The target was Ribonuclease 3 from Facklamia.

Target sequence: MQSLHAFLKDQFKIKFNNKDLCQQAFYHTSYVNENRRLIAIGSNERLEFLGDAVLEILVSNFLFNTYPNEPEGTLSRMRAQLVREDSLAHLARCMHFEDYLRLGKGELASHSNQRDSLLSDCFEAFLGALYLDQGIDICQAFLNQLFLSKHQHFLKSAKQDYKTKFQELVQENGSVKIEYQLLEKSGPAHHQLFTVSLSLEGKTIAKASGYSKKDAEMLAAKEGIKVYLEGKDN

Starting minibinder: MSSRERRRRLAEIRAELRRLMKRVHELDAELERFDAIFDALGPNLENPANKKRWQETYEKYKVVDAEYERIHDRAIELVDMMR

In silico complex, binder last:
Amino acid sequence: MQSLHAFLKDQFKIKFNNKDLCQQAFYHTSYVNENRRLIAIGSNERLEFLGDAVLEILVSNFLFNTYPNEPEGTLSRMRAQLVREDSLAHLARCMHFEDYLRLGKGELASHSNQRDSLLSDCFEAFLGALYLDQGIDICQAFLNQLFLSKHQHFLKSAKQDYKTKFQELVQENGSVKIEYQLLEKSGPAHHQLFTVSLSLEGKTIAKASGYSKKDAEMLAAKEGIKVYLEGKDN
Amino acid sequence: MSSRERRRRLAEIRAELRRLMKRVHELDAELERFDAIFDALGPNLENPANKKRWQETYEKYKVVDAEYERIHDRAIELVDMMR
């Protein structure tokens, strides 16, 4: 927890008045059940409930003011994409929340601290704690810096399935080995860029970068289609 | 269908797919330019001039994105036809 508070101060100029409230955001119910001394503090579930509402209002207000010509249906779809479980889990990982999440022994043994659902819940719980400790304006500033200044990258369509289509293209006449490899993560901790290589039978044919491993792999596959087709014609 | 007819049809599909993927990559370059503008404006959207520029850029982006989606959908259809 001391490293989280240093990170919050250095990157976001946030200093919790009540550090126990911040710590509560990381207490999964399984951990509290195994650590009865924590009953007075409690689990993160009620903080998650509150944080969900804080997130909804701040994202809704942002979209309303940023996209004045879009109808309600489009705004609702954008909001759903921005607050989707994988989006929030990504933000939690940018904050290194997997290192602070407290789980019971059974949950920890299954590496549950890396699951999107628990990290997403933890992000909302943290926002609930931040709201109670610092108020709505600090929550807005936090989300603007971490998330909303680059929200368009979370709105990119997932309907393009270049990975599947690349596989179909290169394997039309038989089995071909396709490999994706993460080469690096770069950029600021709250908006990391993932660089991935795509290899066909051990030979690298494309590289791409994205704000998630999944997005980088999809973009590498898109480039791979072009490279593969150009190679067939030459 | 004869083997010759199948090979000719596949060659035609591959040629069209190549043209479409070339156009997709050209549109990707335009979309990346829009993304750079959005990245520059995003941190300061409370500034009215930046918000106006964002909204103007977004309307142009929508036109390019719509063309991209149409061409992409056609490219996917062509890949499916090669099976």

All structures and binding outcomes described here were computed, not measured.

## Variant 1: R18E, F38V

The predicted verdict on R18E with F38V was strongly detrimental, and the starting design remained the incumbent. Binder Arg18 had formed a salt bridge with target Asp233, and binder Phe38 had rested against target Gln152. Glutamate may have repelled the aspartate, and valine offered less surface, but the variant could not be placed reliably and neither mutation was tested alone.

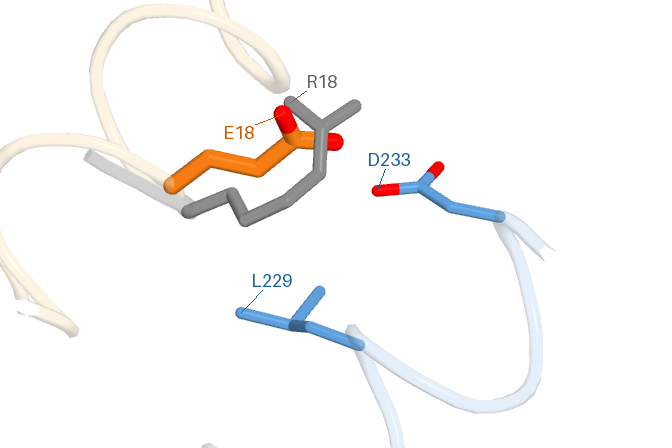
R18E overlaid on the earlier pose, with the old side chain gray, the new one orange and target Leu229 and Asp233 blue. Each close-up shows one of several predicted models, with close polar atoms joined by dashes; the text follows the consensus of the predictions, so the two can differ.

## Variant 2: W54F

After W54F, predicted affinity was level with that of the incumbent, which stayed. Phenylalanine kept tryptophan's contacts with target Thr66, Tyr67 and His151 and lost Gln152, suggesting that a smaller aromatic ring sufficed.

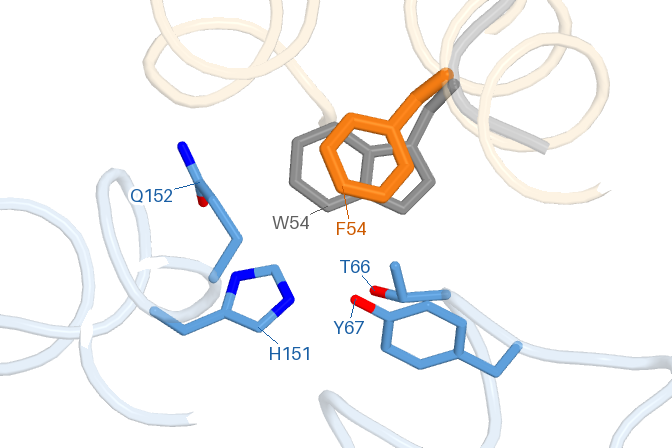
W54F beside target Thr66, Tyr67, His151 and Gln152.

## Variant 3: M21Y

M21Y seemed not to matter for modelled binding and was not kept. Methionine had touched target Ile225, whereas tyrosine found no lasting partner. The salt bridge from binder Asp80 to target Lys165 also disappeared, so neither contact appeared essential.

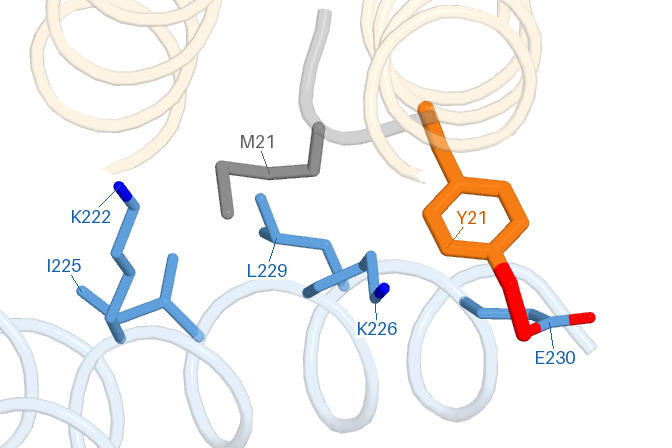
M21Y with target Lys222, Ile225, Lys226, Leu229 and Glu230.

## Variant 4: Y58Q

Y58Q left the binder's predicted hold far looser and was discarded. Binder Tyr58 had lain against target Tyr67 and Glu70, hydrogen bonding to the latter. Glutamine can also form hydrogen bonds, yet no dependable pose emerged, which suggested that the broad ring was the important feature.

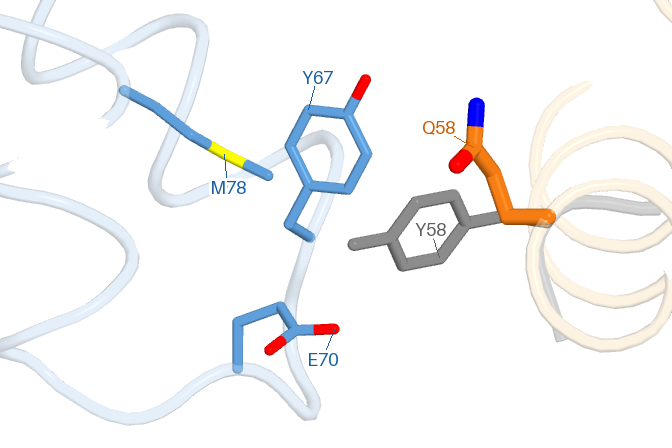
Y58Q overlaid on the earlier pose, with target Tyr67, Glu70 and Met78.

## Variant 5: Y58K, E69Y, V79D

Together, Y58K, E69Y and V79D were computed to be highly detrimental and were dropped. Binder Glu69 had only grazed target Gln160, while binder Val79 had packed against target Lys165. The new contacts were too uncertain to read. Losing the ring at binder position 58 may have been enough, although the other mutations could have contributed.

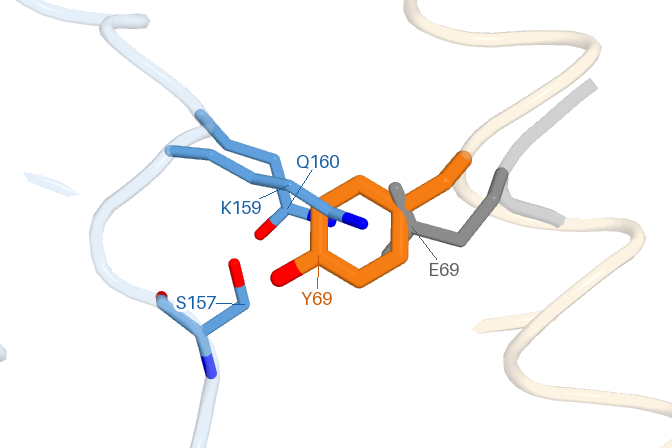
E69Y overlaid on the earlier pose, with target Ser157, Lys159 and Gln160.

## Variant 6: K51L, I76Q

After K51L and I76Q, the binder gained predicted affinity and became the incumbent. Binder Lys51 had scarcely reached target Asn65, whereas leucine settled against target Thr66. Binder Gln76 preserved isoleucine's packing against target Lys165 and added a hydrogen bond to it.

Lysine offers both a hydrocarbon stem and a charged tip, so glutamine can suit it in two ways. Either mutation could have supplied the gain, which came despite the loss of binder Asp80's salt bridge to that same lysine.

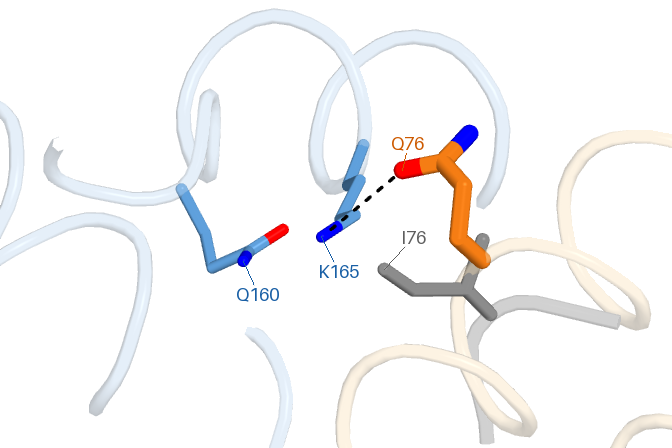
I76Q beside target Gln160 and Lys165.

## Variant 7: Y58I, M82D

Y58I with M82D seemed to hurt modelled binding severely, so the incumbent stood. Isoleucine lacked the flat ring and hydroxyl of binder Tyr58, and aspartate put a negative charge where binder Met82 had touched target Leu169 and Glu172. Poor packing and repulsion were both plausible, but there was no trustworthy pose to inspect.

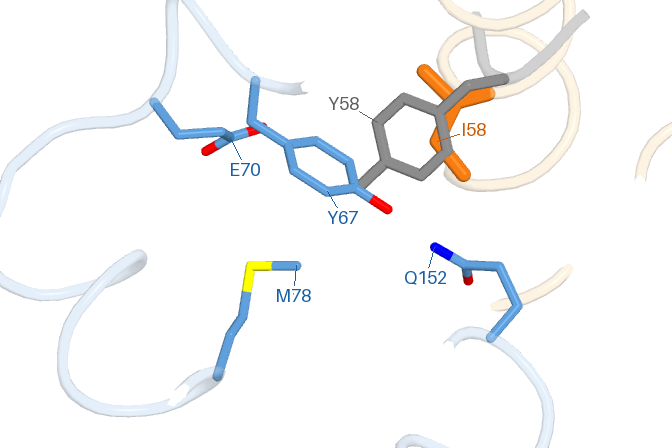
Y58I with target Tyr67, Glu70, Met78 and Gln152.

## Variant 8: L17K

L17K tightened the predicted hold and was carried forward. Leucine had only brushed target Leu229, but lysine hydrogen bonded to the backbone of target Leu229 and Glu230. Backbone carbonyls near the end of a helix are often available to such a donor.

The whole binder also shifted. Its Met21 moved from target Ile225 to Lys226 and Leu229, its Val24 met target Lys226, and its Arg14 lost a salt bridge with target Glu172. The gain may therefore have reflected the new seating as well as the lysine's own bonds.

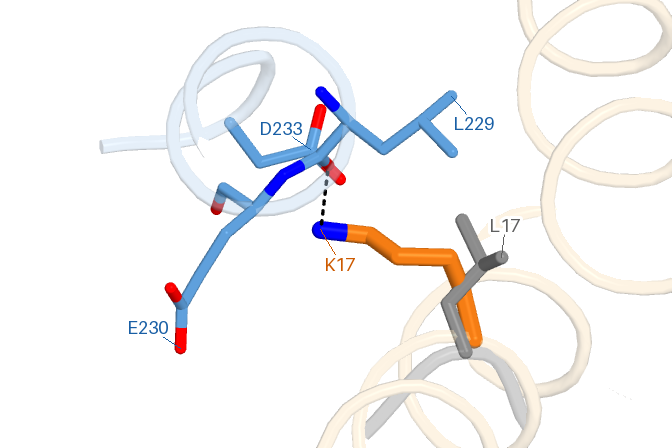
L17K with the old binder overlaid on the new pose, beside target Leu229, Glu230 and Asp233.

## Variant 9: D39S, W54Y, Y58F

The computed verdict on D39S, W54Y and Y58F was detrimental, and none was kept. Binder Ser39 lost aspartate's hydrogen bonds to target Gln152 and His153. Binder Tyr54 gave up packing against target His151 and Gln152 but hydrogen bonded to target Tyr67 and His151. Binder Phe58 kept its packing but, lacking a hydroxyl, lost the bond to target Glu70. The missing hydrogen bonds were a plausible cause, though no single mutation could be blamed.

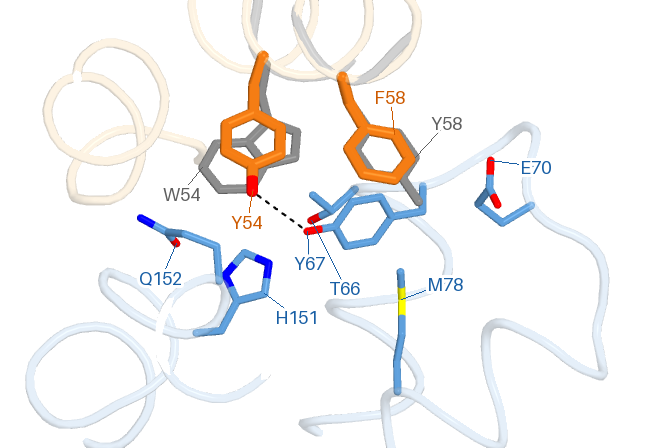
W54Y and Y58F with target Thr66, Tyr67, Glu70, His151 and Gln152.

## Variant 10: Y58W

After Y58W, the binder showed parity in predicted affinity, and tyrosine was retained. Tryptophan preserved the packing against target Tyr67 and the hydrogen bond to target Glu70, and also reached target Met78. An aromatic ring bearing a donor apparently met this site's needs in either form.

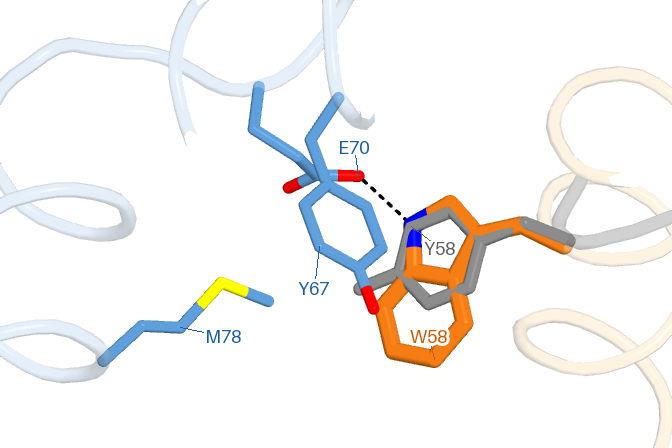
Y58W beside target Tyr67, Glu70 and Met78.

## Variant 11: K17I, D39M, G42A

K17I, D39M and G42A appeared to damage predicted binding greatly and were rejected. Nonpolar side chains could not reproduce the hydrogen bonds from binder Lys17 to the target backbone, or from binder Asp39 to target Gln152 and His153. Alanine also added bulk where binder Gly42 had skimmed target Ser149. With no credible pose, these remained possible explanations only.

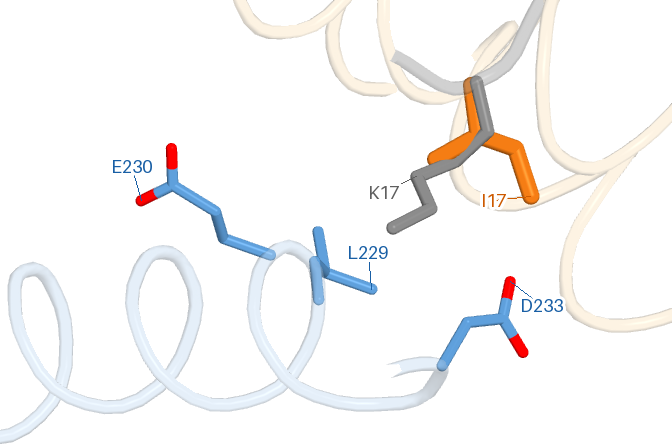
K17I overlaid on the earlier pose, with target Leu229, Glu230 and Asp233.

## Variant 12: Y68F

Y68F left the modelled hold about as it was and was not adopted. Both rings leaned on target Lys222. Binder Tyr68 had already lost its hydrogen bond to that lysine when the pose shifted, which probably made the hydroxyl dispensable.

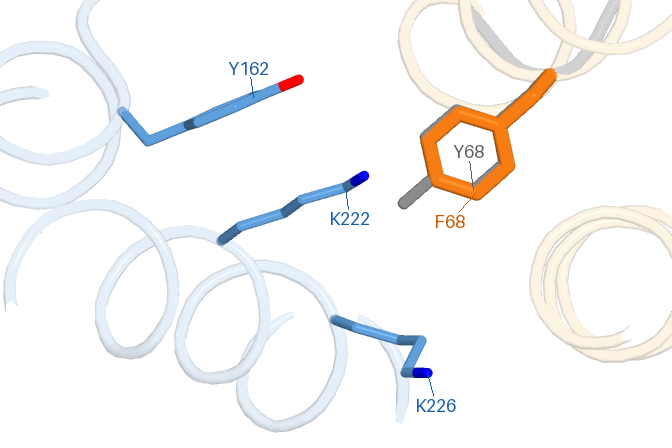
Y68F beside target Tyr162, Lys222 and Lys226.

## Variant 13: L51S

L51S was predicted to be detrimental, so leucine stayed. It had packed against target Thr66, whereas serine made no persistent contact. Serine was probably too short to reach, which supported a role for binder Leu51 in the earlier paired gain.

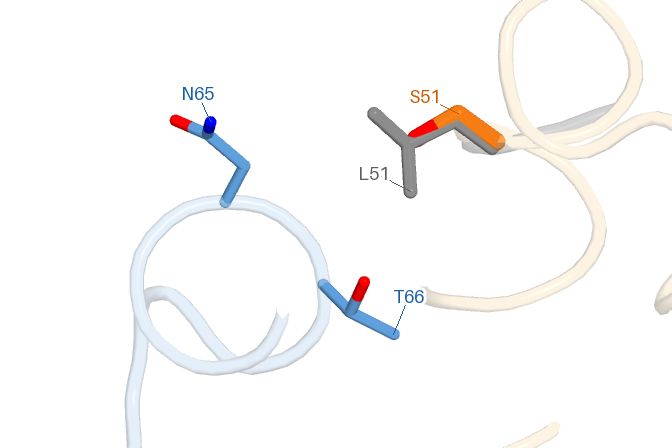
L51S with target Asn65 and Thr66.

## Variant 14: H72L, Q76I, D80K

After H72L, Q76I and D80K, predicted affinity rose, making this variant the incumbent. Binder His72 had touched target Ile225 and Leu229, and leucine kept only the former. Binder Gln76, which by now lay against target Leu169, reverted to isoleucine and contacted target Lys165 and Leu229. Binder Asp80 had sat near the like-charged target Glu172, and lysine packed against it instead.

Relief of repulsion and a better nonpolar match were both reasonable explanations, but their shares could not be separated.

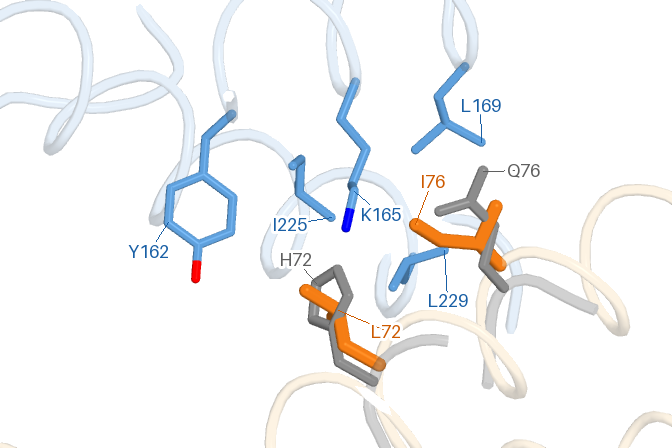
Q76I and H72L with target Tyr162, Lys165, Leu169, Ile225 and Leu229.

## Variant 15: K17L, L51K, W54Y

K17L, L51K and W54Y together seemed to make little difference to computed binding, and the incumbent remained. Binder Leu17 exchanged a backbone hydrogen bond to target Leu229 and a salt bridge with target Asp233 for packing against target Lys232 and Asp233. Binder Lys51 lost contact with target Thr66, while binder Tyr54 kept target Thr66 and Tyr67 but lost His151 and Gln152.

Undoing two previously adopted mutations might have been expected to hurt. New contacts, including a salt bridge from binder Asp35 to target Lys156, may have compensated.

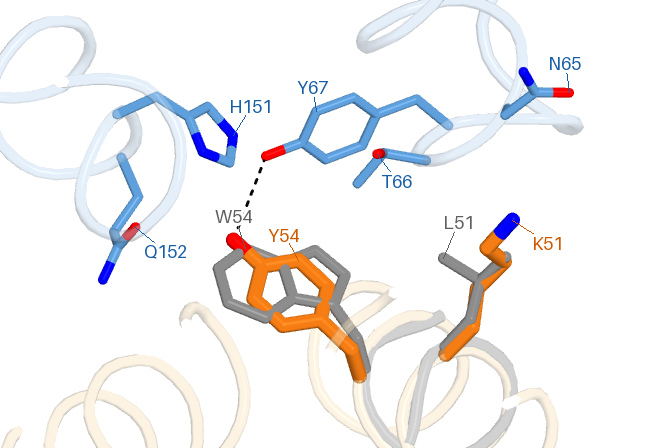
W54Y and L51K with target Asn65, Thr66, Tyr67, His151 and Gln152.

## Variant 16: Y58W

On this incumbent, Y58W again left the predicted hold essentially unchanged and was not kept. Tryptophan contacted target Tyr67 and Met78 and hydrogen bonded to target Glu70. Both times, binder Glu59 came near that negatively charged glutamate, possibly offsetting the added packing.

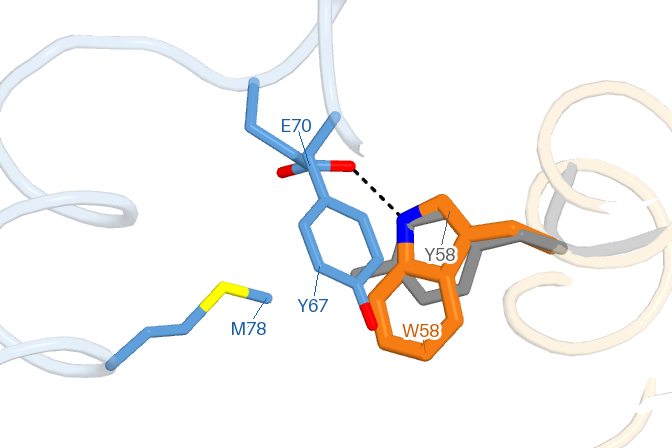
Y58W with target Tyr67, Glu70 and Met78.

## Variant 17: H25N

The predicted verdict on H25N was inconsequential, and histidine stayed. Asparagine kept a hydrogen bond to target Glu230, lost the packing against it and added a bond to target Lys226, apparently an even trade.

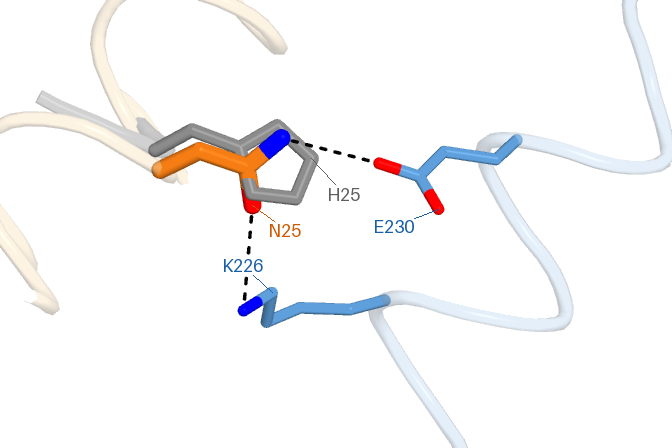
H25N beside target Lys226 and Glu230.

## What the predictions favored

The best design was variant 14, whose predicted binding was far better than the start's. It carried L17K, K51L, H72L and D80K, with binder Ile76 restored.

Final sequence: MSSRERRRRLAEIRAEKRRLMKRVHELDAELERFDAIFDALGPNLENPANLKRWQETYEKYKVVDAEYERILDRAIELVKMMR

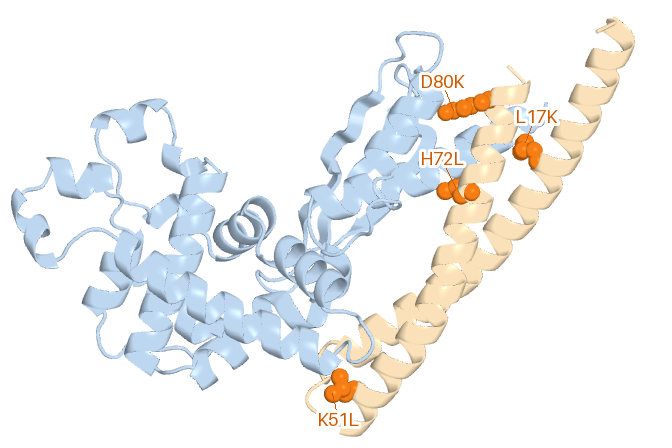
The final complex, with the target pale blue, the binder pale orange and side chains that differ from the start as orange spheres.

Most clearly, the predictions favored an aromatic hydrogen bond donor, tyrosine or tryptophan, at binder position 58 against target Tyr67 and Glu70. Nearby, they accepted different aromatic rings at binder position 54 and preferred leucine to serine at 51, facing target Thr66. Binder Asp39 supplied hydrogen bonds to target Gln152 and His153, although its value was never isolated.

Along the target's last helix, the favored binder offered Lys17 to the backbone and to target Asp233, with nonpolar side chains at its positions 21, 72 and 76 around target Ile225 and Leu229. Binder Lys80 faced target Glu172. These preferences were less firm: binder positions 72 and 80 changed only within a group, 21 tolerated tyrosine in the starting design, and 17 later tolerated leucine alongside other mutations.

The predictions argued against removing the ring at binder position 58 or shrinking 51 to serine and, more tentatively, against stripping hydrogen bonds from binder position 39 or placing acidic side chains beside target Glu172 and Asp233.